The target is a Sphingomonadaceae protein of the polyketide cyclase / dehydrase and lipid transport family. The site is a stretch of helix near its C-terminus and the surrounding loops, and the binder is a nanobody.

Target sequence: MPAIKKHAQATINRSADDIWARIGNFADISWIPGTEPQNCTMNGNLRSVTKDAWSFNLVQRLTEHDDKRHTYSYDLPEPISFESIAGPGKIVHVLNGTLTVTPTGESQSHVTWDLEAEDFIAGGAFVEYQLALDTVKAELEG

Starting nanobody: EVQLVESGGGVVQPGGSLRLSCVASRITLDEYPMAWYRQTPGNQRDWLATIGTDGSTDYADSVKGRFTVSRDNAKNTVYLQMNSLRPEDTALYYCRDVFLNYWGQGTLVTVSS

This is the structural model for those sequences.
């Protein structure tokens, strides 16, 4: 399956440091709607994530984490089969992400979450990413 | 919050038919791959059918030839047409995008004589 790129974004009326304090820990996905602490575990630089609909763990590898520049990136250490929930041939070879917070003013920042993923999951992943950014915007500005 | 609402379940005799509907609300899931699942008490949810963004479909062997998934993007709705129903098709039926971590309450299909 060809991988495609998606781009989630939000402008949040907070400093980059304040936003990063909430979202900048790869091991903490509690800011993402529909997640619980038991849905995410770490083994070194590998993050294992589960969802109720999945009969498998999604393992993601942290490849870059820079707290000064407010960015982290991750990929897949090996392909993951989605066949049990999506049908024959549904193998994810690519699921890359980069989360970045860029200051745009004294109390305003732009948050981007760039995704590259297999076609059959890219839409759902984008929806989750964009909803998460919108949710954290409401949380922080609220 | 994203919500997916399943409907159309009911009680039907063996050999009967039902059409299930899945409506998305609070966001538009325009042209995302969608799938149907079912669950019996004490068991994991089983994948049944997927409809891709290009309209392609895939089915589990247990329902192939009897169930048909389809989509109406104008109504933000996905359907599951179920024909030749059997007692073993009795379950709660759910729809969702493959990746999203949301489950509705489902719609119950009971096939009994």
């Amino acid at each position: 399956m060809p991988a495609i790129k998606k781009h989630a974004q939000a402008t949040i009326n907070r400093s980059a440091d304040d936003i990063w304090a909430r979202i900048g820990n790869f091991a903490d996905i509690s800011w993402i709607p529909g997640t619980e602490p038991q849905n995410c575990t770490m083994n070194g630089n590998l993050r294992s994530v589960t969802k109720d609909a999945w009969s498998f763990n999604l393992v993601q590898r942290l490849t870059e984490h820079d707290d000064k520049r407010h960015t982290y990136s991750y990929d897949l250490p090996e392909p993951i089969s989605f066949e049990s929930i999506a049908g024959p041939g549904k193998i994810v070879h690519v699921l890359n992400g980069t989360l970045t917070v860029t200051p745009t003013g004294e109390s305003q920042s732009h948050v981007t979450w760039d995704l590259e993923a297999e076609d059959f999951i890219a839409g759902g992943a984008f929806v989750e990413y964009q909803l998460a950014l919108d949710t954290v915007k409401a949380e922080l500005e609220g | 919050e994203v919500q997916l609402v399943e409907s159309g379940g009911g009680v039907v005799q063996p050999g009967g038919s039902l059409r299930l509907s899945c409506v998305a609300s609070r966001i538009t899931l325009d042209e995302y791959p969608m799938a149907w699942y079912r669950q019996t008490p004490g068991n994991q949810r089983d994948w049944l059918a997927t409809i891709g963004t290009d309209g392609s479909t895939d089915y589990a062997d247990s329902v192939k030839g009897r169930f048909t998934v389809s989509r109406d993007n104008a109504k933000n709705t996905v359907y599951l047409q179920m024909n030749s129903l059997r007692p073993e098709d009795t379950a709660l039926y759910y729809c969702r995008d493959v990746f999203l971590n949301y489950w509705g309450q489902g719609t119950l299909v009971t096939v009994s004589s």

Structures and outcomes here are all predictions, with no measured affinities behind them. Numbering is sequential along each chain, not an antibody scheme. Every mutation is made in the working design, the best nanobody so far.

## Design 1

Problem: What do Y32F in CDR1 and F99L in CDR3 do together?

Solution: Predicted affinity is lower. Binder Tyr32 originally meets target Gly123 and Val127, while binder Phe99 nestles among target Trp54, Phe82, Ile121, Gly124 and Ala125. The variant cannot be placed reliably, and neither mutation can be singled out.

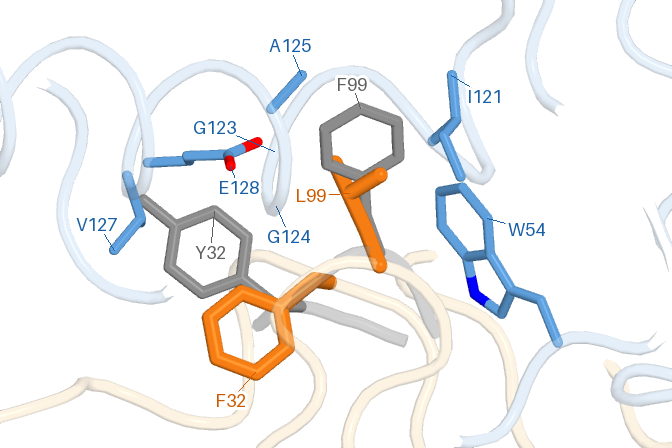
Y32F and F99L, with old side chains gray, new ones orange, and target residues including Trp54 and Val127 blue. Here and below, any dashes link polar atoms that lie close in one sampled model; a bond that most other predictions lack is treated as absent in the text.

## Design 2

Problem: What if F99L is paired with R96W, also in CDR3?

Solution: The calculation disfavors the pair. Binder Arg96 only grazes target Ala53, whereas binder Phe99 occupies a hydrophobic pocket. Losing that ring or adding bulk at 96 could be responsible, but the variant's placement is uncertain.

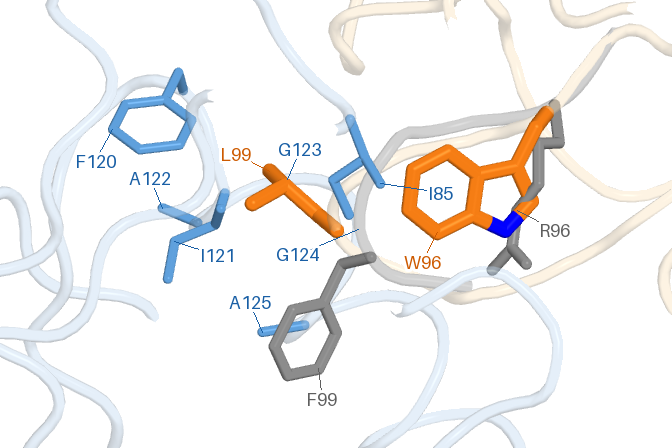
R96W and F99L laid onto the earlier pose, near target Ile85, Phe120 and Ile121.

## Design 3

Problem: How does Y32W fare alone?

Solution: It lowers predicted affinity. Binder Tyr32 lies against Gly123 and Val127 of the target helix, where tryptophan may be too bulky, though no dependable model shows its contacts.

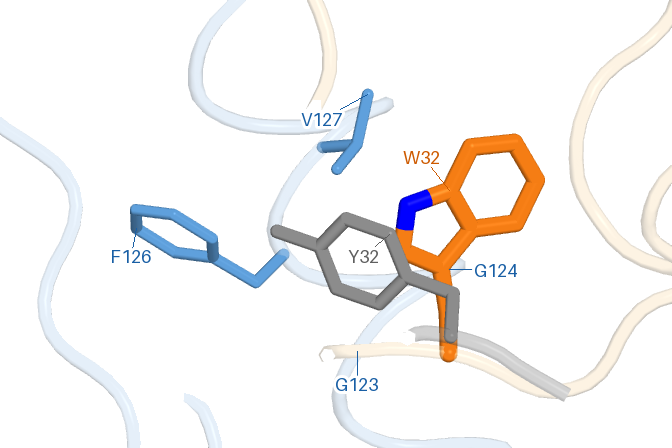
Y32W beside target Gly123, Phe126 and Val127.

## Design 4

Problem: What follows from P33L in CDR1 with R96S in CDR3?

Solution: Predicted affinity is far higher, and this becomes the working design. Binder Leu33 keeps proline's contact with target Phe120 and also reaches Lys90, while binder Ser96 makes no lasting contact. Binder Arg45 gains a salt bridge to target Asp52, although binder Asn101 loses its hydrogen bond to target Gly34. Leucine's nonpolar reach or removal of a bulky arginine may help; their effects are not separated.

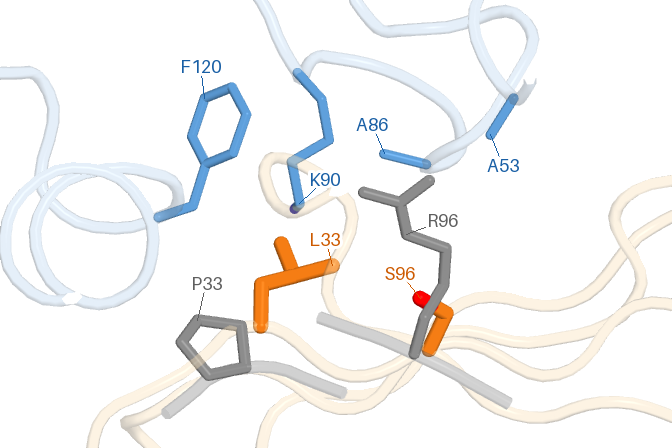
P33L and R96S with target Ala53, Lys90 and Phe120.

## Design 5

Problem: Does L100I in CDR3 matter?

Solution: Yes, the calculation disfavors it. Binder Leu100 spans target Gly124, Val127 and Glu128, but isoleucine misses Glu128, and binder Arg45 loses its salt bridge. Branching nearer the backbone probably fits this helix less well.

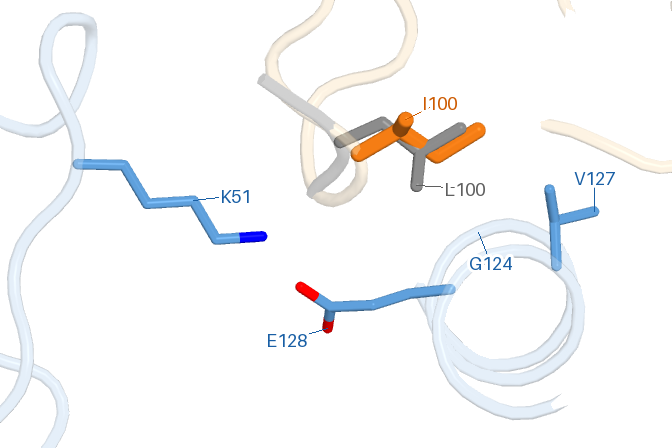
L100I against target Gly124, Val127 and Glu128.

## Design 6

Problem: What does F99V do in CDR3?

Solution: Predicted affinity falls. Valine keeps the backbone hydrogen bond to target Lys51 and still meets Ile121 and Gly124, but not Trp54, Phe82 or Ala125. Binder Arg45's salt bridge also goes. A short side chain apparently underfills this aromatic pocket.

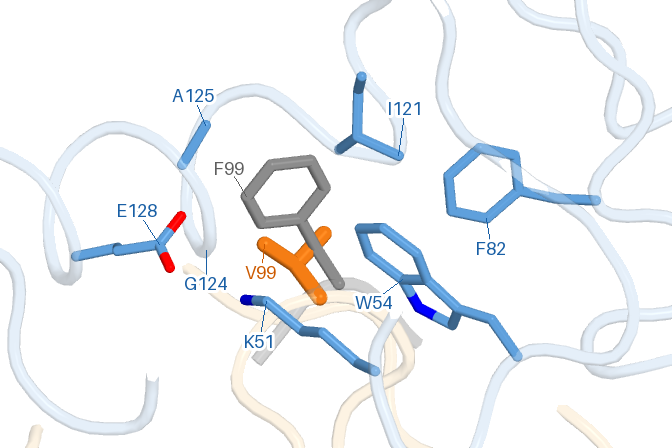
F99V among target Trp54, Phe82 and Ile121.

## Design 7

Problem: How does N101Y in CDR3 compare?

Solution: Predicted affinity is about the same, so asparagine stays. Binder Asn101 hydrogen-bonds to target Glu36 and touches Lys51; tyrosine instead rests against target Gly34 and Glu128. Binder Glu31 gains helix contacts, while binder Arg45 loses its salt bridge and Val98 its hydrogen bond. These changes may cancel.

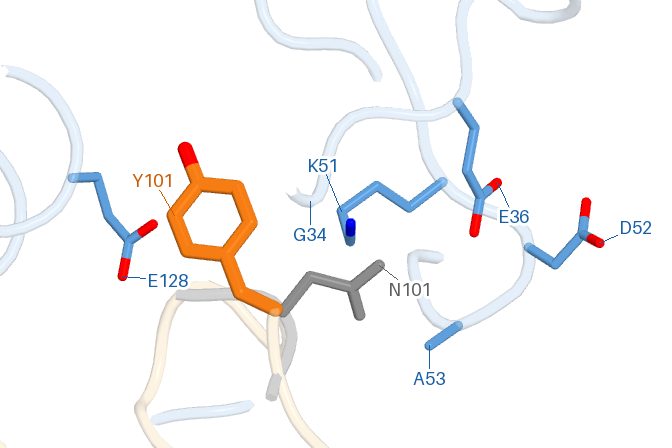
N101Y with target Gly34, Glu36, Lys51 and Glu128.

## Design 8

Problem: What is the effect of E31L in CDR1?

Solution: It is favored by the calculation and joins the working design. Both side chains merely brush target Gly123, so direct contacts do not explain the gain. Shedding a charge near the helix may help, as may binder Asn101's restored hydrogen bond to the backbone of target Gly34.

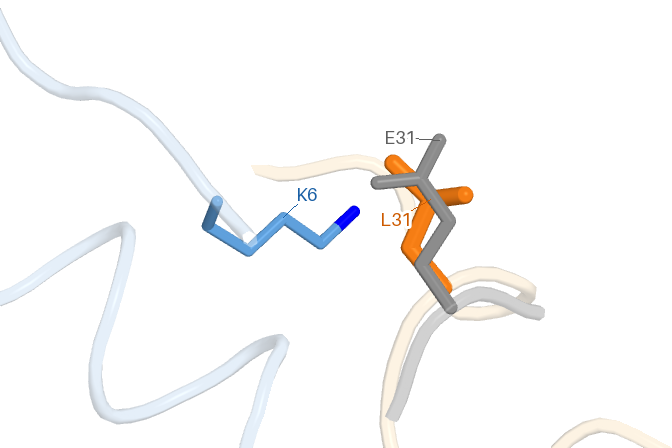
E31L with target Lys6.

## Design 9

Problem: With binder Leu31 in place, how does L100I fare?

Solution: Predicted affinity is far lower. Isoleucine again misses target Glu128, and binder Arg45's salt bridge breaks. Binder Asn101 now also loses its hydrogen bonds to target Gly34 and Glu36, which may account for the larger penalty.

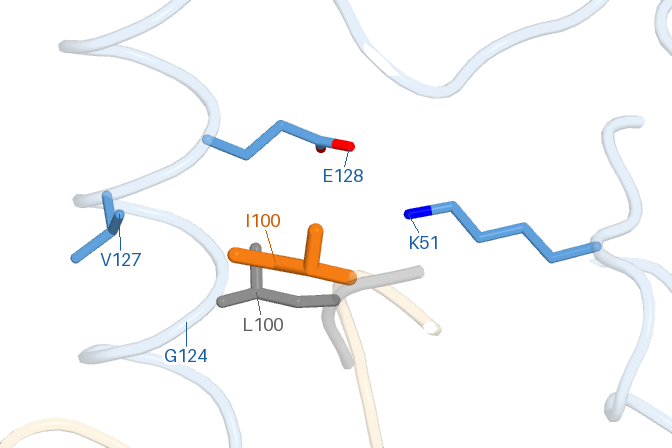
L100I near target Lys51, Val127 and Glu128.

## Design 10

Problem: What comes of L33M in CDR1 with Y102E in CDR3?

Solution: This pair is disfavored by the calculation. Methionine preserves leucine's contacts with target Lys90 and Phe120, but glutamate gives up tyrosine's with target Gly34 and Leu131. Binder Arg45 and Asn101 lose polar interactions too. A charge beside a nonpolar patch is a plausible cause, though neither mutation is tested alone.

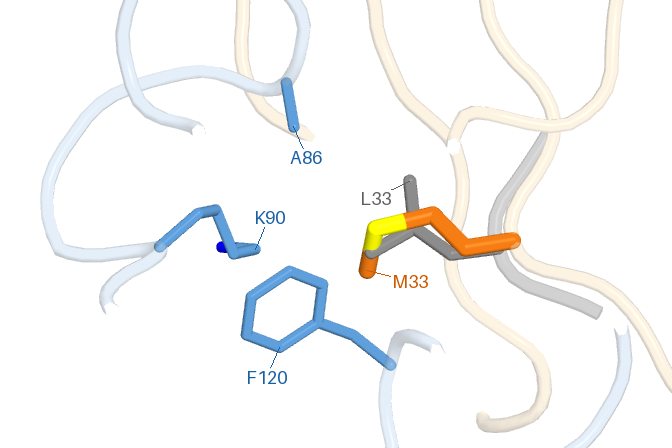
L33M beside target Ala86, Lys90 and Phe120.

## Design 11

Problem: What happens with F99L and L100P, neighbours in CDR3?

Solution: The calculation strongly disfavors them. Binder Leu99 retains target Trp54, Phe82 and Ile121 but loses the helix. Binder Pro100 takes over the backbone hydrogen bond to target Lys51 and keeps Glu128, yet leaves Gly124 and Val127. New helix contacts from binder Leu31 apparently cannot replace those of CDR3.

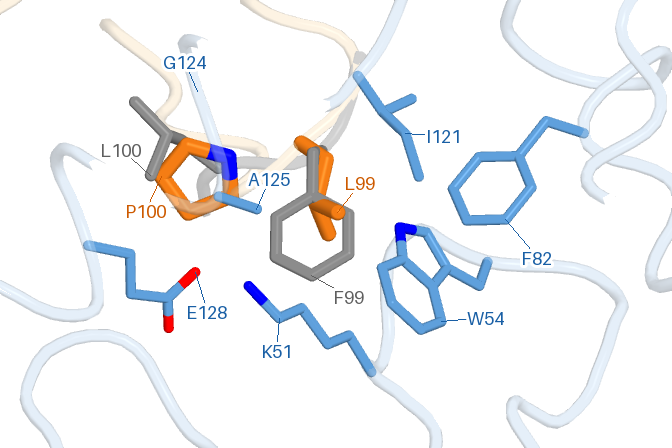
F99L and L100P with target Trp54, Phe82, Gly124 and Glu128.

## Design 12

Problem: How does Y32L in CDR1 turn out?

Solution: Predicted affinity is higher, and the mutation is carried forward. Tyrosine presses against target Gly123, Gly124 and Val127, which leucine only skims. Binder Ile27 leaves target Val127, while binder Leu31 reaches target Phe126. The smaller nonpolar residue may let CDR1 settle more comfortably along the helix.

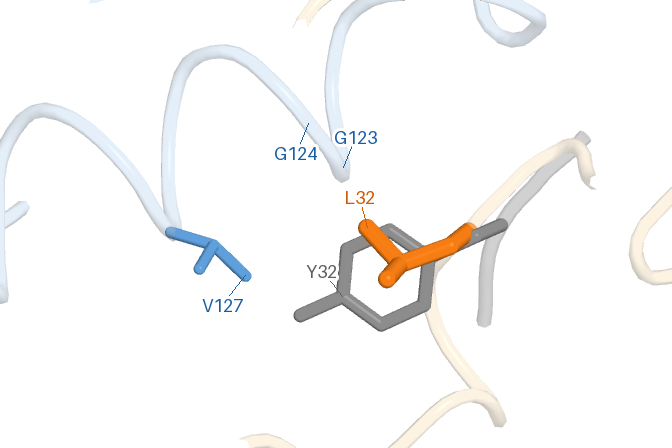
Y32L beside target Gly123, Gly124 and Val127.

## Design 13

Problem: Does removing a CDR3 hydroxyl through Y102F change anything?

Solution: Predicted affinity hardly moves, and tyrosine remains. Phenylalanine keeps the contact with target Leu131 and adds Pro33 and Gly34, while binder Asn101 switches a hydrogen bond from target Glu36 to Asp52. The hydroxyl seems dispensable.

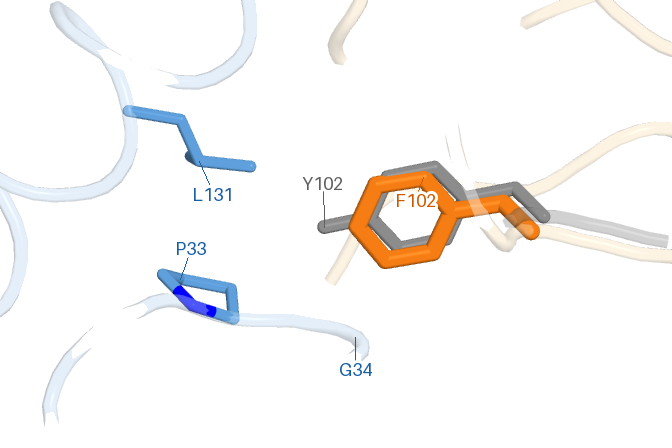
Y102F with target Pro33, Gly34 and Leu131.

## Design 14

Problem: What about L31V in CDR1?

Solution: The calculation has no clear preference, so leucine stays. Valine trades leucine's contact with target Phe126 for glancing ones with Gly123, Gly124 and Val127, suggesting that reaching Phe126 is not essential.

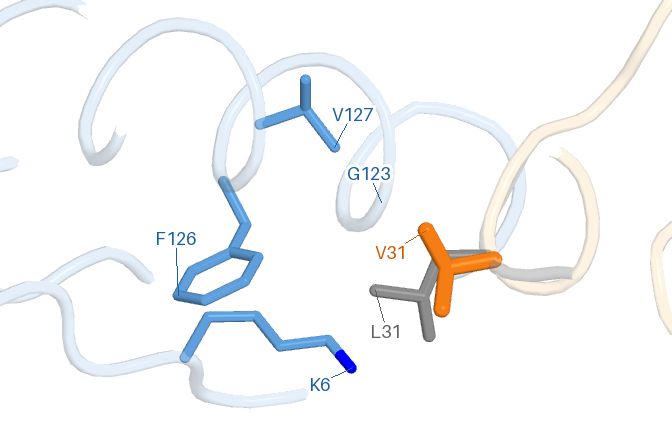
L31V near target Gly123, Phe126 and Val127.

## Design 15

Problem: How do L32N in CDR1 and D58T in CDR2 fare together?

Solution: They lower predicted affinity. Asparagine, like leucine, scarcely meets the helix. Threonine forfeits aspartate's salt bridge to target Lys90 and contact with Pro88, only grazing Ala86. Binder Leu31 and Asn101 also lose contacts. Either the broken charge pair or polarity at 32 could be responsible.

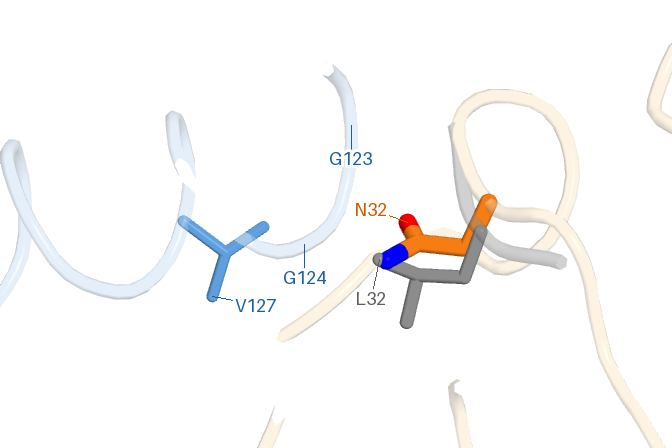
L32N beside target Gly123, Gly124 and Val127.

## Design 16

Problem: What does V98I do in CDR3?

Solution: Predicted affinity is essentially unchanged, and valine is kept. Both residues touch target Ala86 and hydrogen-bond through their backbone to target Trp54. Isoleucine adds target Phe82, Phe120 and Ile121, perhaps offset by binder Asn101 losing its bond to target Glu36.

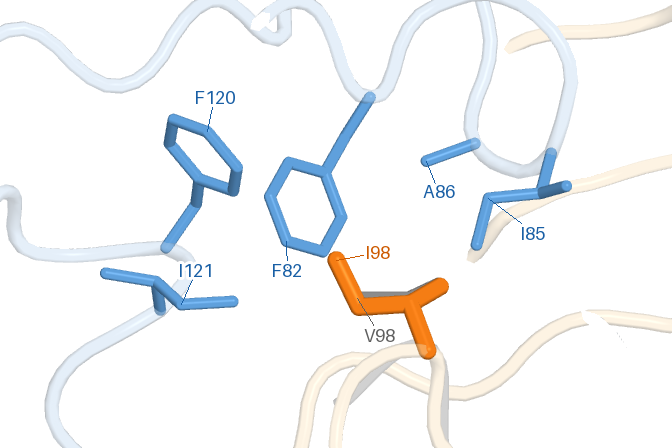
V98I among target Phe82, Ala86, Phe120 and Ile121.

## Design 17

Problem: What results from L32D in CDR1?

Solution: It is disfavored by the calculation. Unlike leucine, aspartate contacts target Phe120 and hydrogen-bonds to the Gly123 backbone. However, binder Leu31, Val98 and Asn101 lose interactions with target Phe126, Trp54 and Gly34, respectively. These losses, and partly burying a charge, probably outweigh the gains.

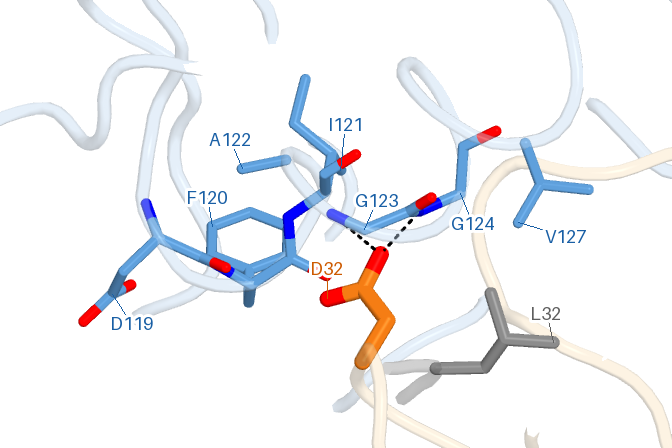
L32D near target Asp119, Phe120 and Gly123.

## What the target wants

The best design overall is Design 12, which carries E31L, Y32L, P33L and R96S. Its interface is confidently modelled, and its predicted affinity is far higher than the starting nanobody's.

Final sequence: EVQLVESGGGVVQPGGSLRLSCVASRITLDLLLMAWYRQTPGNQRDWLATIGTDGSTDYADSVKGRFTVSRDNAKNTVYLQMNSLRPEDTALYYCSDVFLNYWGQGTLVTVSS

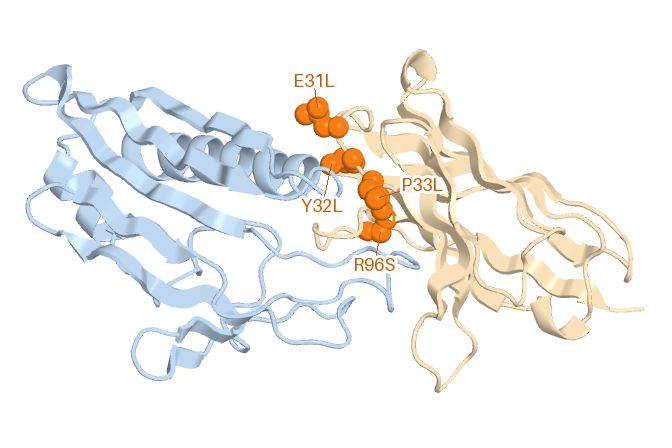
The final complex, with the target pale blue, the binder pale orange and the mutated side chains as orange spheres.

The predictions favor a hydrophobic core in CDR3: binder Phe99 in the pocket formed by target Trp54, Phe82 and Ile121, and binder Leu100 along the helix. Nearby, binder position 98 accepts valine or isoleucine, 101 asparagine or tyrosine, and 102 tyrosine or phenylalanine. In CDR1, they favor medium-sized aliphatic residues at 31 and 32, and leucine at 33, which is introduced together with serine at 96.

Binder Tyr37, Trp47 and Thr50, never varied, hold the target loop from Ile85 to Pro88, and binder Asp58 pairs with target Lys90. The calculations argue against shrinking binder Phe99, isoleucine at 100, and tryptophan or aspartate at 32. Proline at 100, glutamate at 102 and threonine at 58 are also suspect, though each appears only within a disfavored pair.